The starting design was an antibody Fv modelled against the ferredoxin subunit of a bacterial biphenyl dioxygenase, with both chains resting on a patch made mostly of loops. All structures and mutational effects described here came from computation, not from experiment.

Target sequence: MALLTVAHVSELSPGEARAVEVGGRAIALFRREEGWYAIDNTCPHRGCPLAEGEVEKFLVTCPCHGSQFDIRTGAVVMPPALAPVRPYRVVVQGEDVQIEVP

Starting design: VH: QVQLVQSGAEVKKPGASVKVSCKAFGYTFTDYFMHWVRQAPGQGLEWVGWIHLEDGVSRYAQKFQGRVTMTRDTSISTAYMELSRLRSDDTAVYYCARQRAKKPYGFDSWGQGTMVTVSS VL: DIQMTQSPSSVSASVGDRVTIACQASQYIDDFVNWYQQRPGKAPQLLIYKADKLKSGVPSRFSGSGSGTDFTLTINSLQPEDFATYYCQQLYEVLFTFGGGTKLEIK

Structure prediction before any mutation:
């Protein structure tokens, strides 16, 4: 497991999200008022980018077909996706936003 | 104007299969899930499963795994539910019901129901 | 699977009464609850979605509330056409489970 820097804290405001590539993985990074969250960027239904989805509370809605995932755990909540996405630990060190990847 | 029209009543023997159709009118078929819900005489509603009409991905209630198949033909805006190895306790009215996929509110339009009777 | 326990199973009431029907989920489901009305011999009809949102055309005497595990449907000032069976439904974790139903009968 390695912590890799993916952004500066000033690059996202609360409510914003960004796709990042980390350790060969496409990851959606979300900034919320209460903290940062990261999950796989690829929706397991048809591969649409979750970083482009709208977030309400802790649920991101896939922009293509409306699957919903909990950005804290990666759990699938709303269909048509049937499988969860992988969650990642986010650590802020100073001004660096870091994601822990295998 | 929105309408779901189901195939007619079926009488089957135990061990047979039944395939119920649900034809959609007045809206964009592939913008929706189709759900199947059954109701045994005098009983409550029981969800059977859904199919995503754009791509055919489906999921079934655990009690029906291995016995139910949901399909669709997008060229004629028709969804199907096939239930195999029928038992007497499969006797029920089977409804199709649509749900908008990108804003999954409730089931906002229902078919008229198809009575399936399983008796020896 | 998430279970929805609906109570009471039946209720007797008069026109003009206020009636409350409850559903309890076996686990947290946020506000992912719908309510349906079914008149005898008819298909169910959607009343409320997302716990508290009225479907277009549903009379304002119907209201829903709740979040988490406990949900209610309230009918204020019952009308003759409200005597029917009511079902709650959850739609969390890609599954859809109905409550057992509440039959509302005229007293």
């Amino acid at each position: 497991m390695a912590l890799l820097t993916v952004a500066h804290v000033s690059e996202l405001s609360p409510g914003e999200a960004r796709a990042v590539e980390v350790g060969g993985r496409a990851i959606a990074l979300f900034r919320r008022e209460e903290g940062w969250y990261a999950i796989d960027n690829t929706c397991p239904h048809r591969g649409c980018p979750l970083a482009e989805g709208e977030v309400e509370k802790f649920l991101v809605t896939c922009p293509c077909h409306g699957s919903q995932f909990d950005i804290r755990t990666g759990a699938v909540v709303m269909p048509p996706a049937l499988a969860p996405v992988r969650p990642y630990r986010v650590v802020v060190q100073g001004e660096d936003v870091q994601i822990e990847v295998p | 104007q929105v309408q779901l029209v189901q195939s007619g009543a079926e009488v089957k023997k135990p061990g047979a299969s039944v395939k119920v159709s649900c034809k959609a009118f007045g809206y964009t078929f592939t913008d929706y899930f189709m759900h199947w819900v059954r109701q045994a005489p005098g009983q409550g509603l029981e969800w059977v499963g859904w199919i995503h009409l754009e791509d055919g991905v489906s999921r079934y209630a655990q009690k029906f795994q291995g016995r139910v198949t949901m399909t669709r033909d997008t060229s004629i805006s028709t969804a199907y539910m096939e239930l195999s190895r029928l038992r007497s306790d499969d006797t029920a009215v089977y409804y199709c019901a649509r749900q908008r996929a990108k804003k999954p509110y409730g089931f906002d339009s229902w078919g008229q129901g198809t009575m399936v009777t399983v008796s020896s | 699977d998430i279970q929805m326990t609906q109570s009471p199973s039946s209720v007797s009431a008069s026109v003009g009464d206020r009636v409350t029907i409850a559903c309890q989920a076996s686990q947290y489901i946020d506000d992912f609850v719908n309510w349906y009305q079914q008149r005898p011999g008819k298909a169910p009809q959607l009343l409320i979605y997302k716990a508290d949102k009225l479907k277009s055309g549903v009379p304002s005497r119907f209201s829903g509330s709740g979040s988490g595990t406990d949900f209610t449907l309230t009918i204020n000032s019952l009308q003759p056409e409200d005597f029917a069976t009511y079902y709650c439904q959850q739609l969390y974790e890609v599954l859809f489970t109905f409550g057992g139903g509440t039959k509302l009968e005229i007293k």

Binder residues carry the prefix H: (heavy) or L: (light), target residues have none, and numbering is sequential along each chain.

The hydrophobic target stretch of V77, M78, P79, P80 and L82 was covered by H:F33, H:W50, L:F32, L:Y92, L:V94 and their neighbours. Beside it, H:H52, H:E54 and H:K102 gathered around H65. Salt bridges linked H:D55 to R46 and L:D30 to K57. This design served as the current lead until a candidate outranked it.

The first candidate, H:K102Q, was a poorer predicted binder. In CDR-H3, the lysine had lain against C64 and H65 and hydrogen-bonded to the C64 backbone. The shorter, neutral glutamine may have been unable to do the same, although its placement was uncertain.

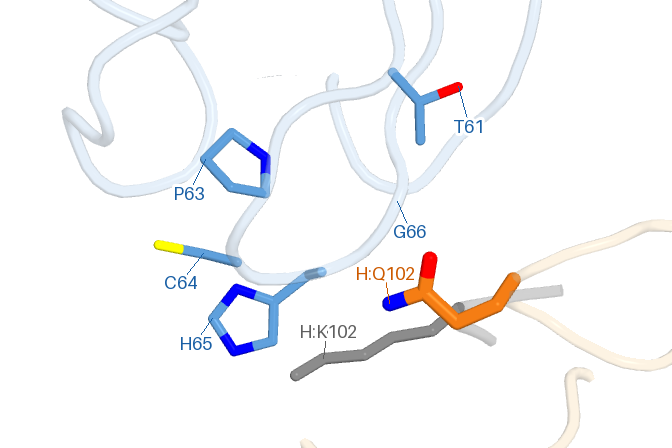
H:K102Q is shown near T61 and P63 to G66, with the old side chain gray, the new one orange and target residues blue. These views use one predicted model apiece and draw its polar contacts as dashes; the discussion ignores those that don't recur across predictions.

H:E54S also ranked lower than the start. The CDR-H2 glutamate had formed a hydrogen bond with H65. No dependable pose emerged for serine, but it was plausibly too short to reach the histidine.

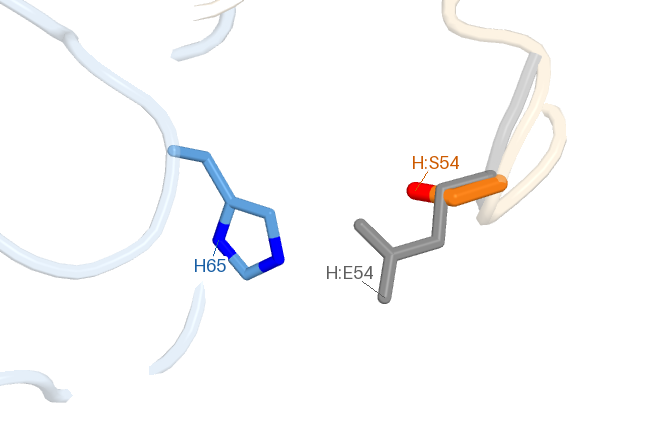
H:E54S is overlaid on the earlier design's pose beside H65.

H:K102F was predicted to boost binding and became the current lead. The phenylalanine gave up the hydrogen bond to C64 but lay against T61, P63, H65 and G66. Broad contact from a flat ring apparently outweighed the lost polar bond.

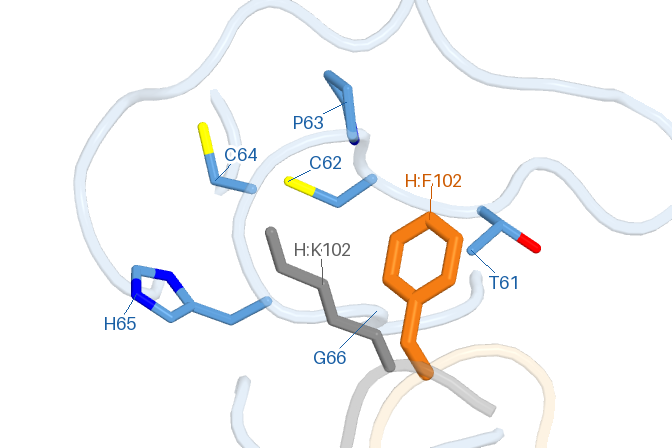
H:K102F is shown with target residues T61 to G66.

Together, H:D55G and L:D31E were predicted to destabilize the complex greatly. H:D55 had hydrogen-bonded to H45 and paired with R46, while L:D31 had formed a salt bridge with K57 in the current lead. Glycine removed one carboxylate and glutamate extended the other. The resulting geometry was unclear, and either mutation could have contributed.

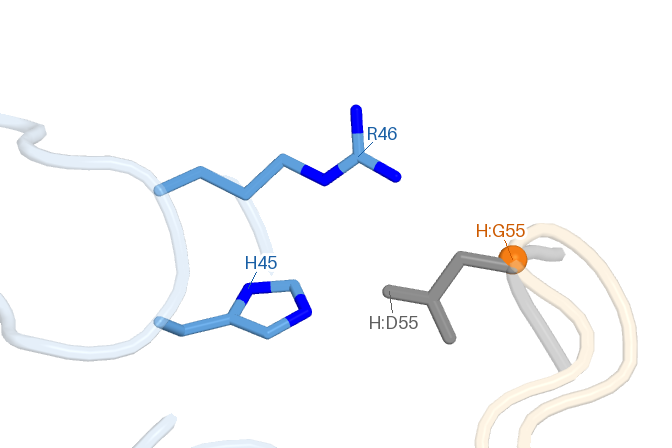
H:D55G is superimposed on the earlier pose near H45 and R46.

The candidate carrying H:F33R and H:S58K ranked far lower. The CDR-H1 phenylalanine had rested on P79 and P80, whereas the serine had only grazed L82. Aromatic faces suit proline rings, so the charged arginine was the likelier cause, but the mutations were not separated and neither new side chain could be placed reliably.

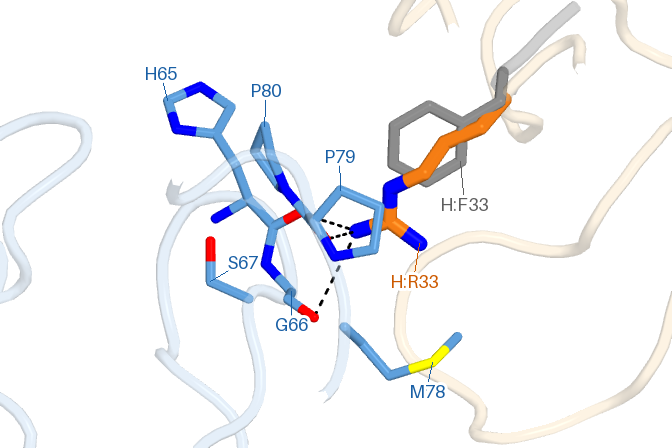
H:F33R appears among H65 to S67 and M78 to P80.

On its own, H:D55T gave a much poorer predicted binder. Its pose was unresolved, but threonine lacks the negative charge with which aspartate had engaged R46. The result suggested that a hydroxyl could not stand in for a carboxylate beside H45 and R46.

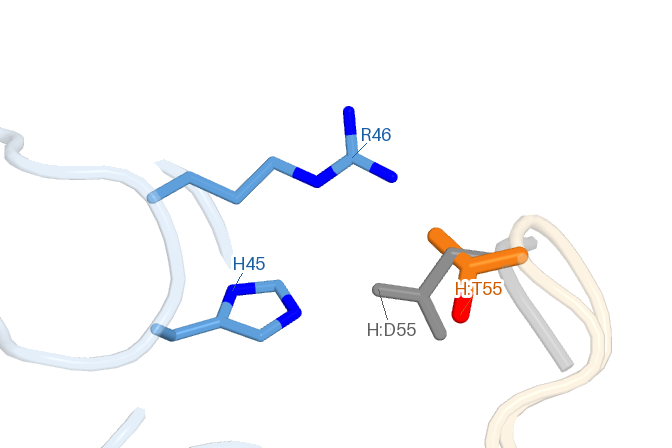
H:D55T is laid onto the earlier pose with H45 and R46.

H:F102V was predicted to diminish binding sharply. The ring had spanned T61, P63, H65 and G66, a surface probably too wide for the small, branched valine. Although the model left the new contacts uncertain, hydrophobicity alone seemed insufficient here.

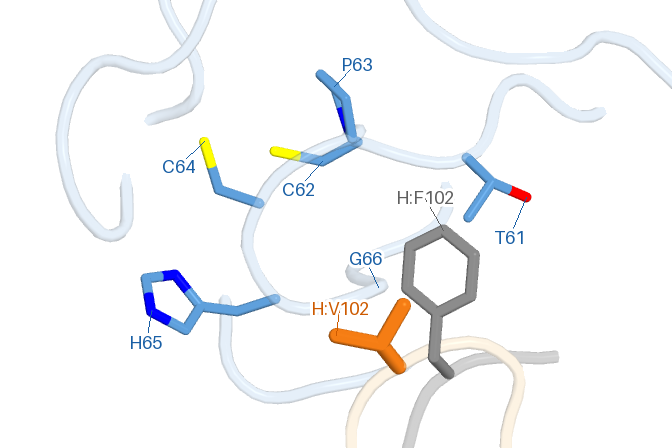
H:F102V is seen against the segment from T61 to G66.

Combining H:A101H with L:Y92L sent the candidate far down the ranking. The alanine had only brushed H65 and G66, and the CDR-L3 tyrosine had leaned on V77. Histidine may have crowded the target loop, or leucine may have covered V77 less well; no trustworthy pose was available to distinguish these explanations.

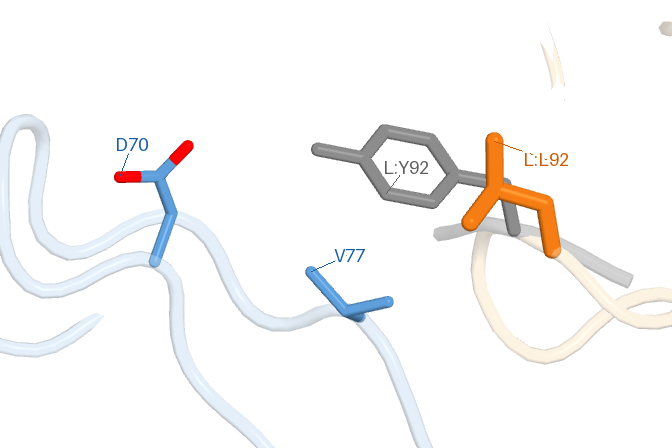
L:Y92L is shown next to D70 and V77.

H:F33L with H:H52F was a far poorer predicted binder. H:F33 had covered P79 and P80, and H:H52 had touched H65 and P80, so both mutations altered the packing around P80. The new arrangement could not be modelled with confidence, and the loss could not be assigned to either alone.

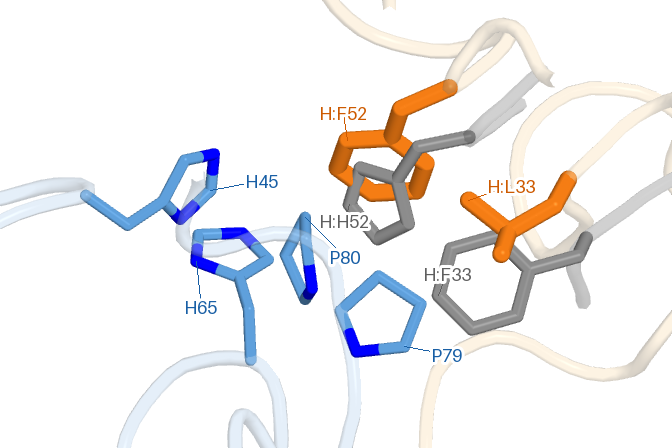
H:H52F and H:F33L appear with H45, H65, P79 and P80.

H:Q99F and L:V94L were predicted to stabilize the complex greatly, and both were carried forward. Where the CDR-H3 glutamine had scarcely reached M78, phenylalanine packed against it. In CDR-L3, leucine kept valine's contacts with V76, M78 and P79 and its backbone hydrogen bond to V77, while extending to L82. Fuller coverage of the hydrophobic stretch probably explained the gain, though each mutation's share was unknown.

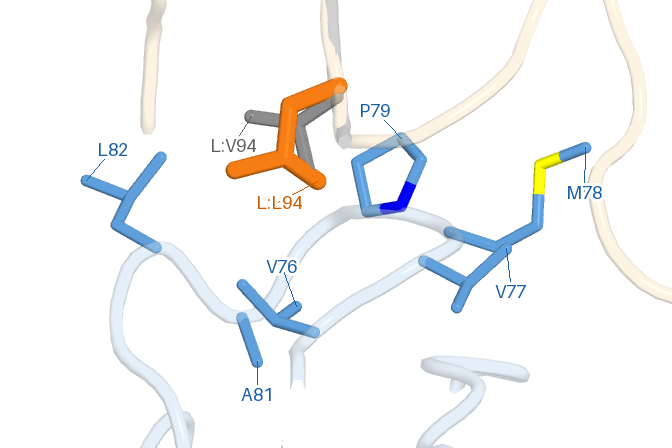
L:V94L is shown alongside V76 to P79, A81 and L82.

Against this new lead, H:D55T with L:Y92M ranked far lower. It replaced both the aspartate facing H45 and R46 and the tyrosine on V77, and yielded no reliable pose. Since H:D55T had been costly by itself, little could be concluded about the methionine.

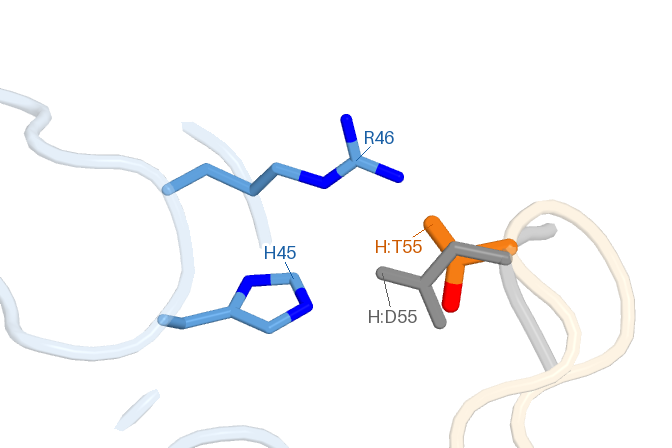
H:D55T is superimposed on the earlier design's pose beside H45 and R46.

Pairing H:H52F with L:E93G produced a much better predicted binder, which became the current lead. Phenylalanine retained the histidine's contacts with H65 and P80 and added H45, while glycine preserved the backbone hydrogen bond to V77. Elsewhere, H:E54 lost its hydrogen bond to H65, and L:L94 lost its backbone bond to V77 and its contact with M78. The added ring contact may have outweighed these losses, although glycine could also have helped. In hindsight, H:F33L looked the likelier liability in the earlier pairing with H:H52F.

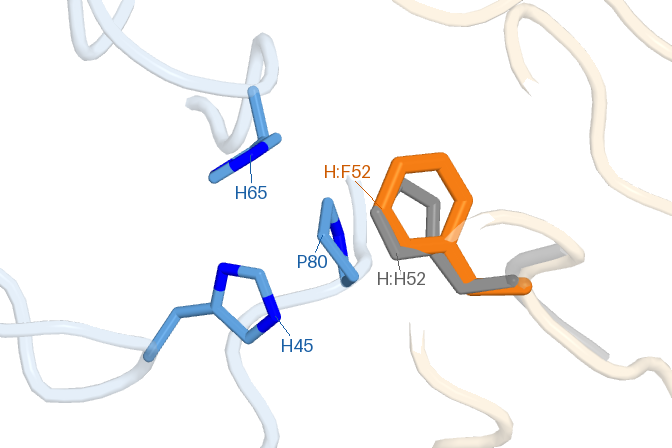
H:H52F is shown among H45, H65 and P80.

H:W50L with H:R59F left predicted binding about unchanged and was not adopted. Tryptophan had covered P79, P80 and L82, but leucine reached only P79, while phenylalanine took over the arginine's contact with L82. L:F96 gained contact with P79, and H:D55 lost its salt bridge to R46. The contacts did not readily explain why the losses cost so little.

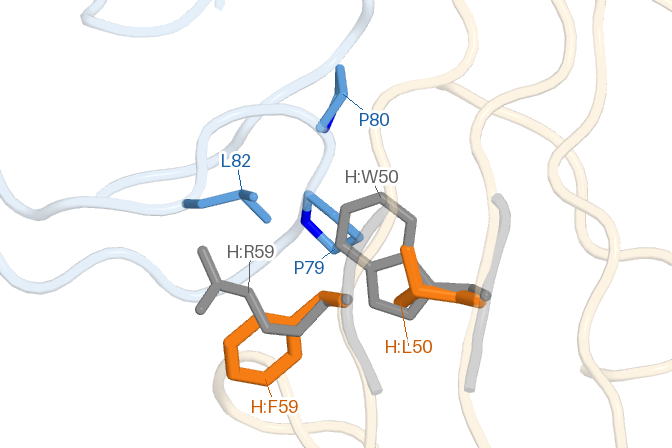
H:W50L and H:R59F appear beside P79, P80 and L82.

H:F33L and L:L94E together were predicted to diminish binding severely. H:L33 held P79 but not P80. H:F33's loss of reach was echoed in the light chain, where leucine had nestled against V76, P79 and L82 and glutamate merely skimmed V76, A81 and L82. Although L:F96 gained contact with P79, thinner packing and a charge beside nonpolar groups probably dominated.

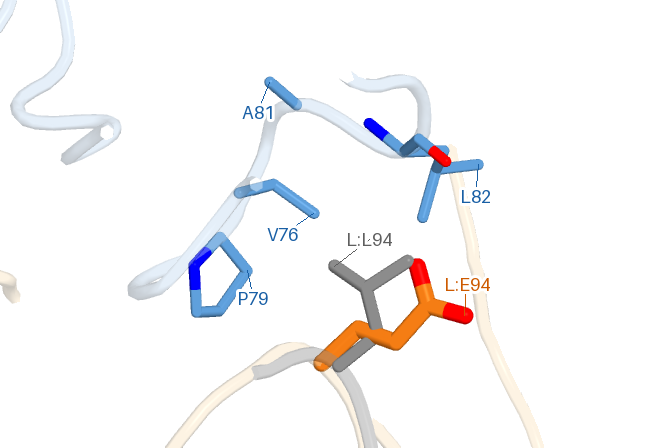
L:L94E is shown with V76, P79, A81 and L82.

The candidate with H:W50L and L:Y92I ranked lower. Isoleucine still met V77 as tyrosine had, but leucine reduced the tryptophan's spread over P79, P80 and L82 to a glancing touch on P79. New contacts from L:L94 to M78 and L:F96 to P79 apparently did not compensate. Because H:W50L had been tolerated alongside H:R59F, it could not simply be given the blame.

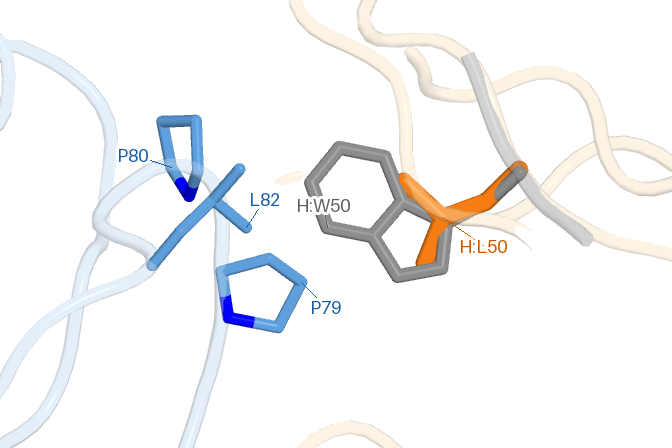
H:W50L is seen near P79, P80 and L82.

A far poorer predicted binder resulted from H:D55Q with H:F102K. Glutamine kept the hydrogen bond to H45 and touched R46, but formed no salt bridge. Lysine hydrogen-bonded to the P63 and C64 backbone, yet packed only against C64 and H65, whereas the ring had also covered T61, P63 and G66. H:E54 regained its bond to H65, and H:W50 slipped off P80. Extra hydrogen bonds seemed a poor exchange for charge pairing and aromatic packing.

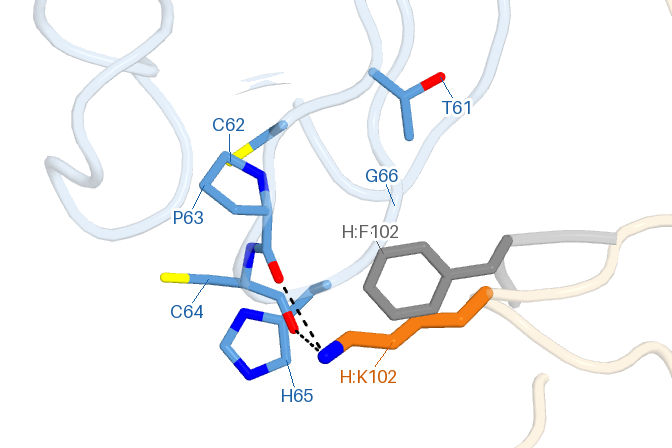
H:F102K is shown against T61 to G66.

H:F102R with H:K103P was predicted to destabilize the complex strongly. Arginine made no lasting contact where the ring had covered T61 and P63 to G66, and neither lysine nor proline at H:103 steadily engaged the target. H:A101 gained contact with M78, but L:D30 lost its salt bridge to K57. Losing the ring was a plausible cause, though proline may also have reshaped CDR-H3.

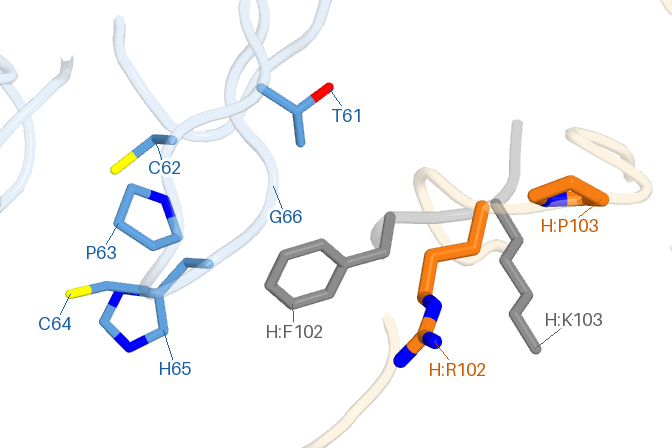
H:F102R and H:K103P appear with target residues T61 to G66.

The best design overall carried H:H52F, H:Q99F, H:K102F, L:E93G and L:V94L. It ranked far higher than the start, and its interface was predicted with confidence.

Final design: VH: QVQLVQSGAEVKKPGASVKVSCKAFGYTFTDYFMHWVRQAPGQGLEWVGWIFLEDGVSRYAQKFQGRVTMTRDTSISTAYMELSRLRSDDTAVYYCARFRAFKPYGFDSWGQGTMVTVSS VL: DIQMTQSPSSVSASVGDRVTIACQASQYIDDFVNWYQQRPGKAPQLLIYKADKLKSGVPSRFSGSGSGTDFTLTINSLQPEDFATYYCQQLYGLLFTFGGGTKLEIK

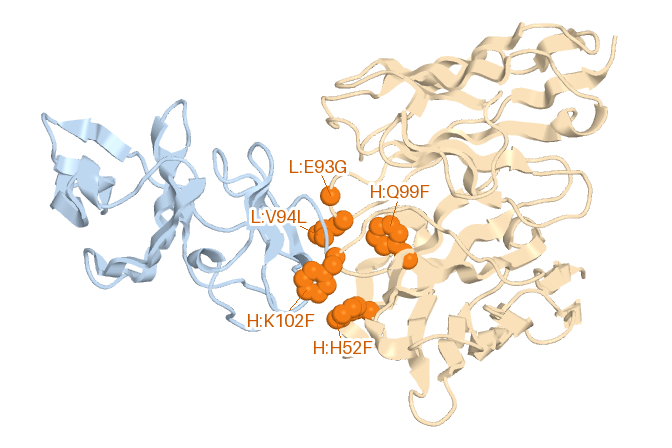
The whole final complex is shown with the target pale blue, the binder pale orange and side chains that differ from the start as orange spheres.

Against this target, the predictions favored broad nonpolar packing next to a well-placed negative charge. Single mutations gave the clearest support to phenylalanine at H:102, across T61 and P63 to G66, and to aspartate at H:55, facing H45 and R46. They also favored glutamate over serine at H:54, which paired with R46 in the final model.

Combined mutations pointed, less directly, to aromatic rings at H:33 on P79 and P80, at H:52 against H45, H65 and P80, and at H:99 on M78, with leucine at L:94 against V76, P79 and L82. L:93 held V77 through its backbone and could do so as glycine. H:W50 and L:Y92 completed the hydrophobic cover, although the tryptophan was replaceable in one context. The predictions argued against neutralizing H:55, putting small or polar side chains at H:102, shrinking H:33, or bringing charge onto the hydrophobic stretch from H:33 or L:94.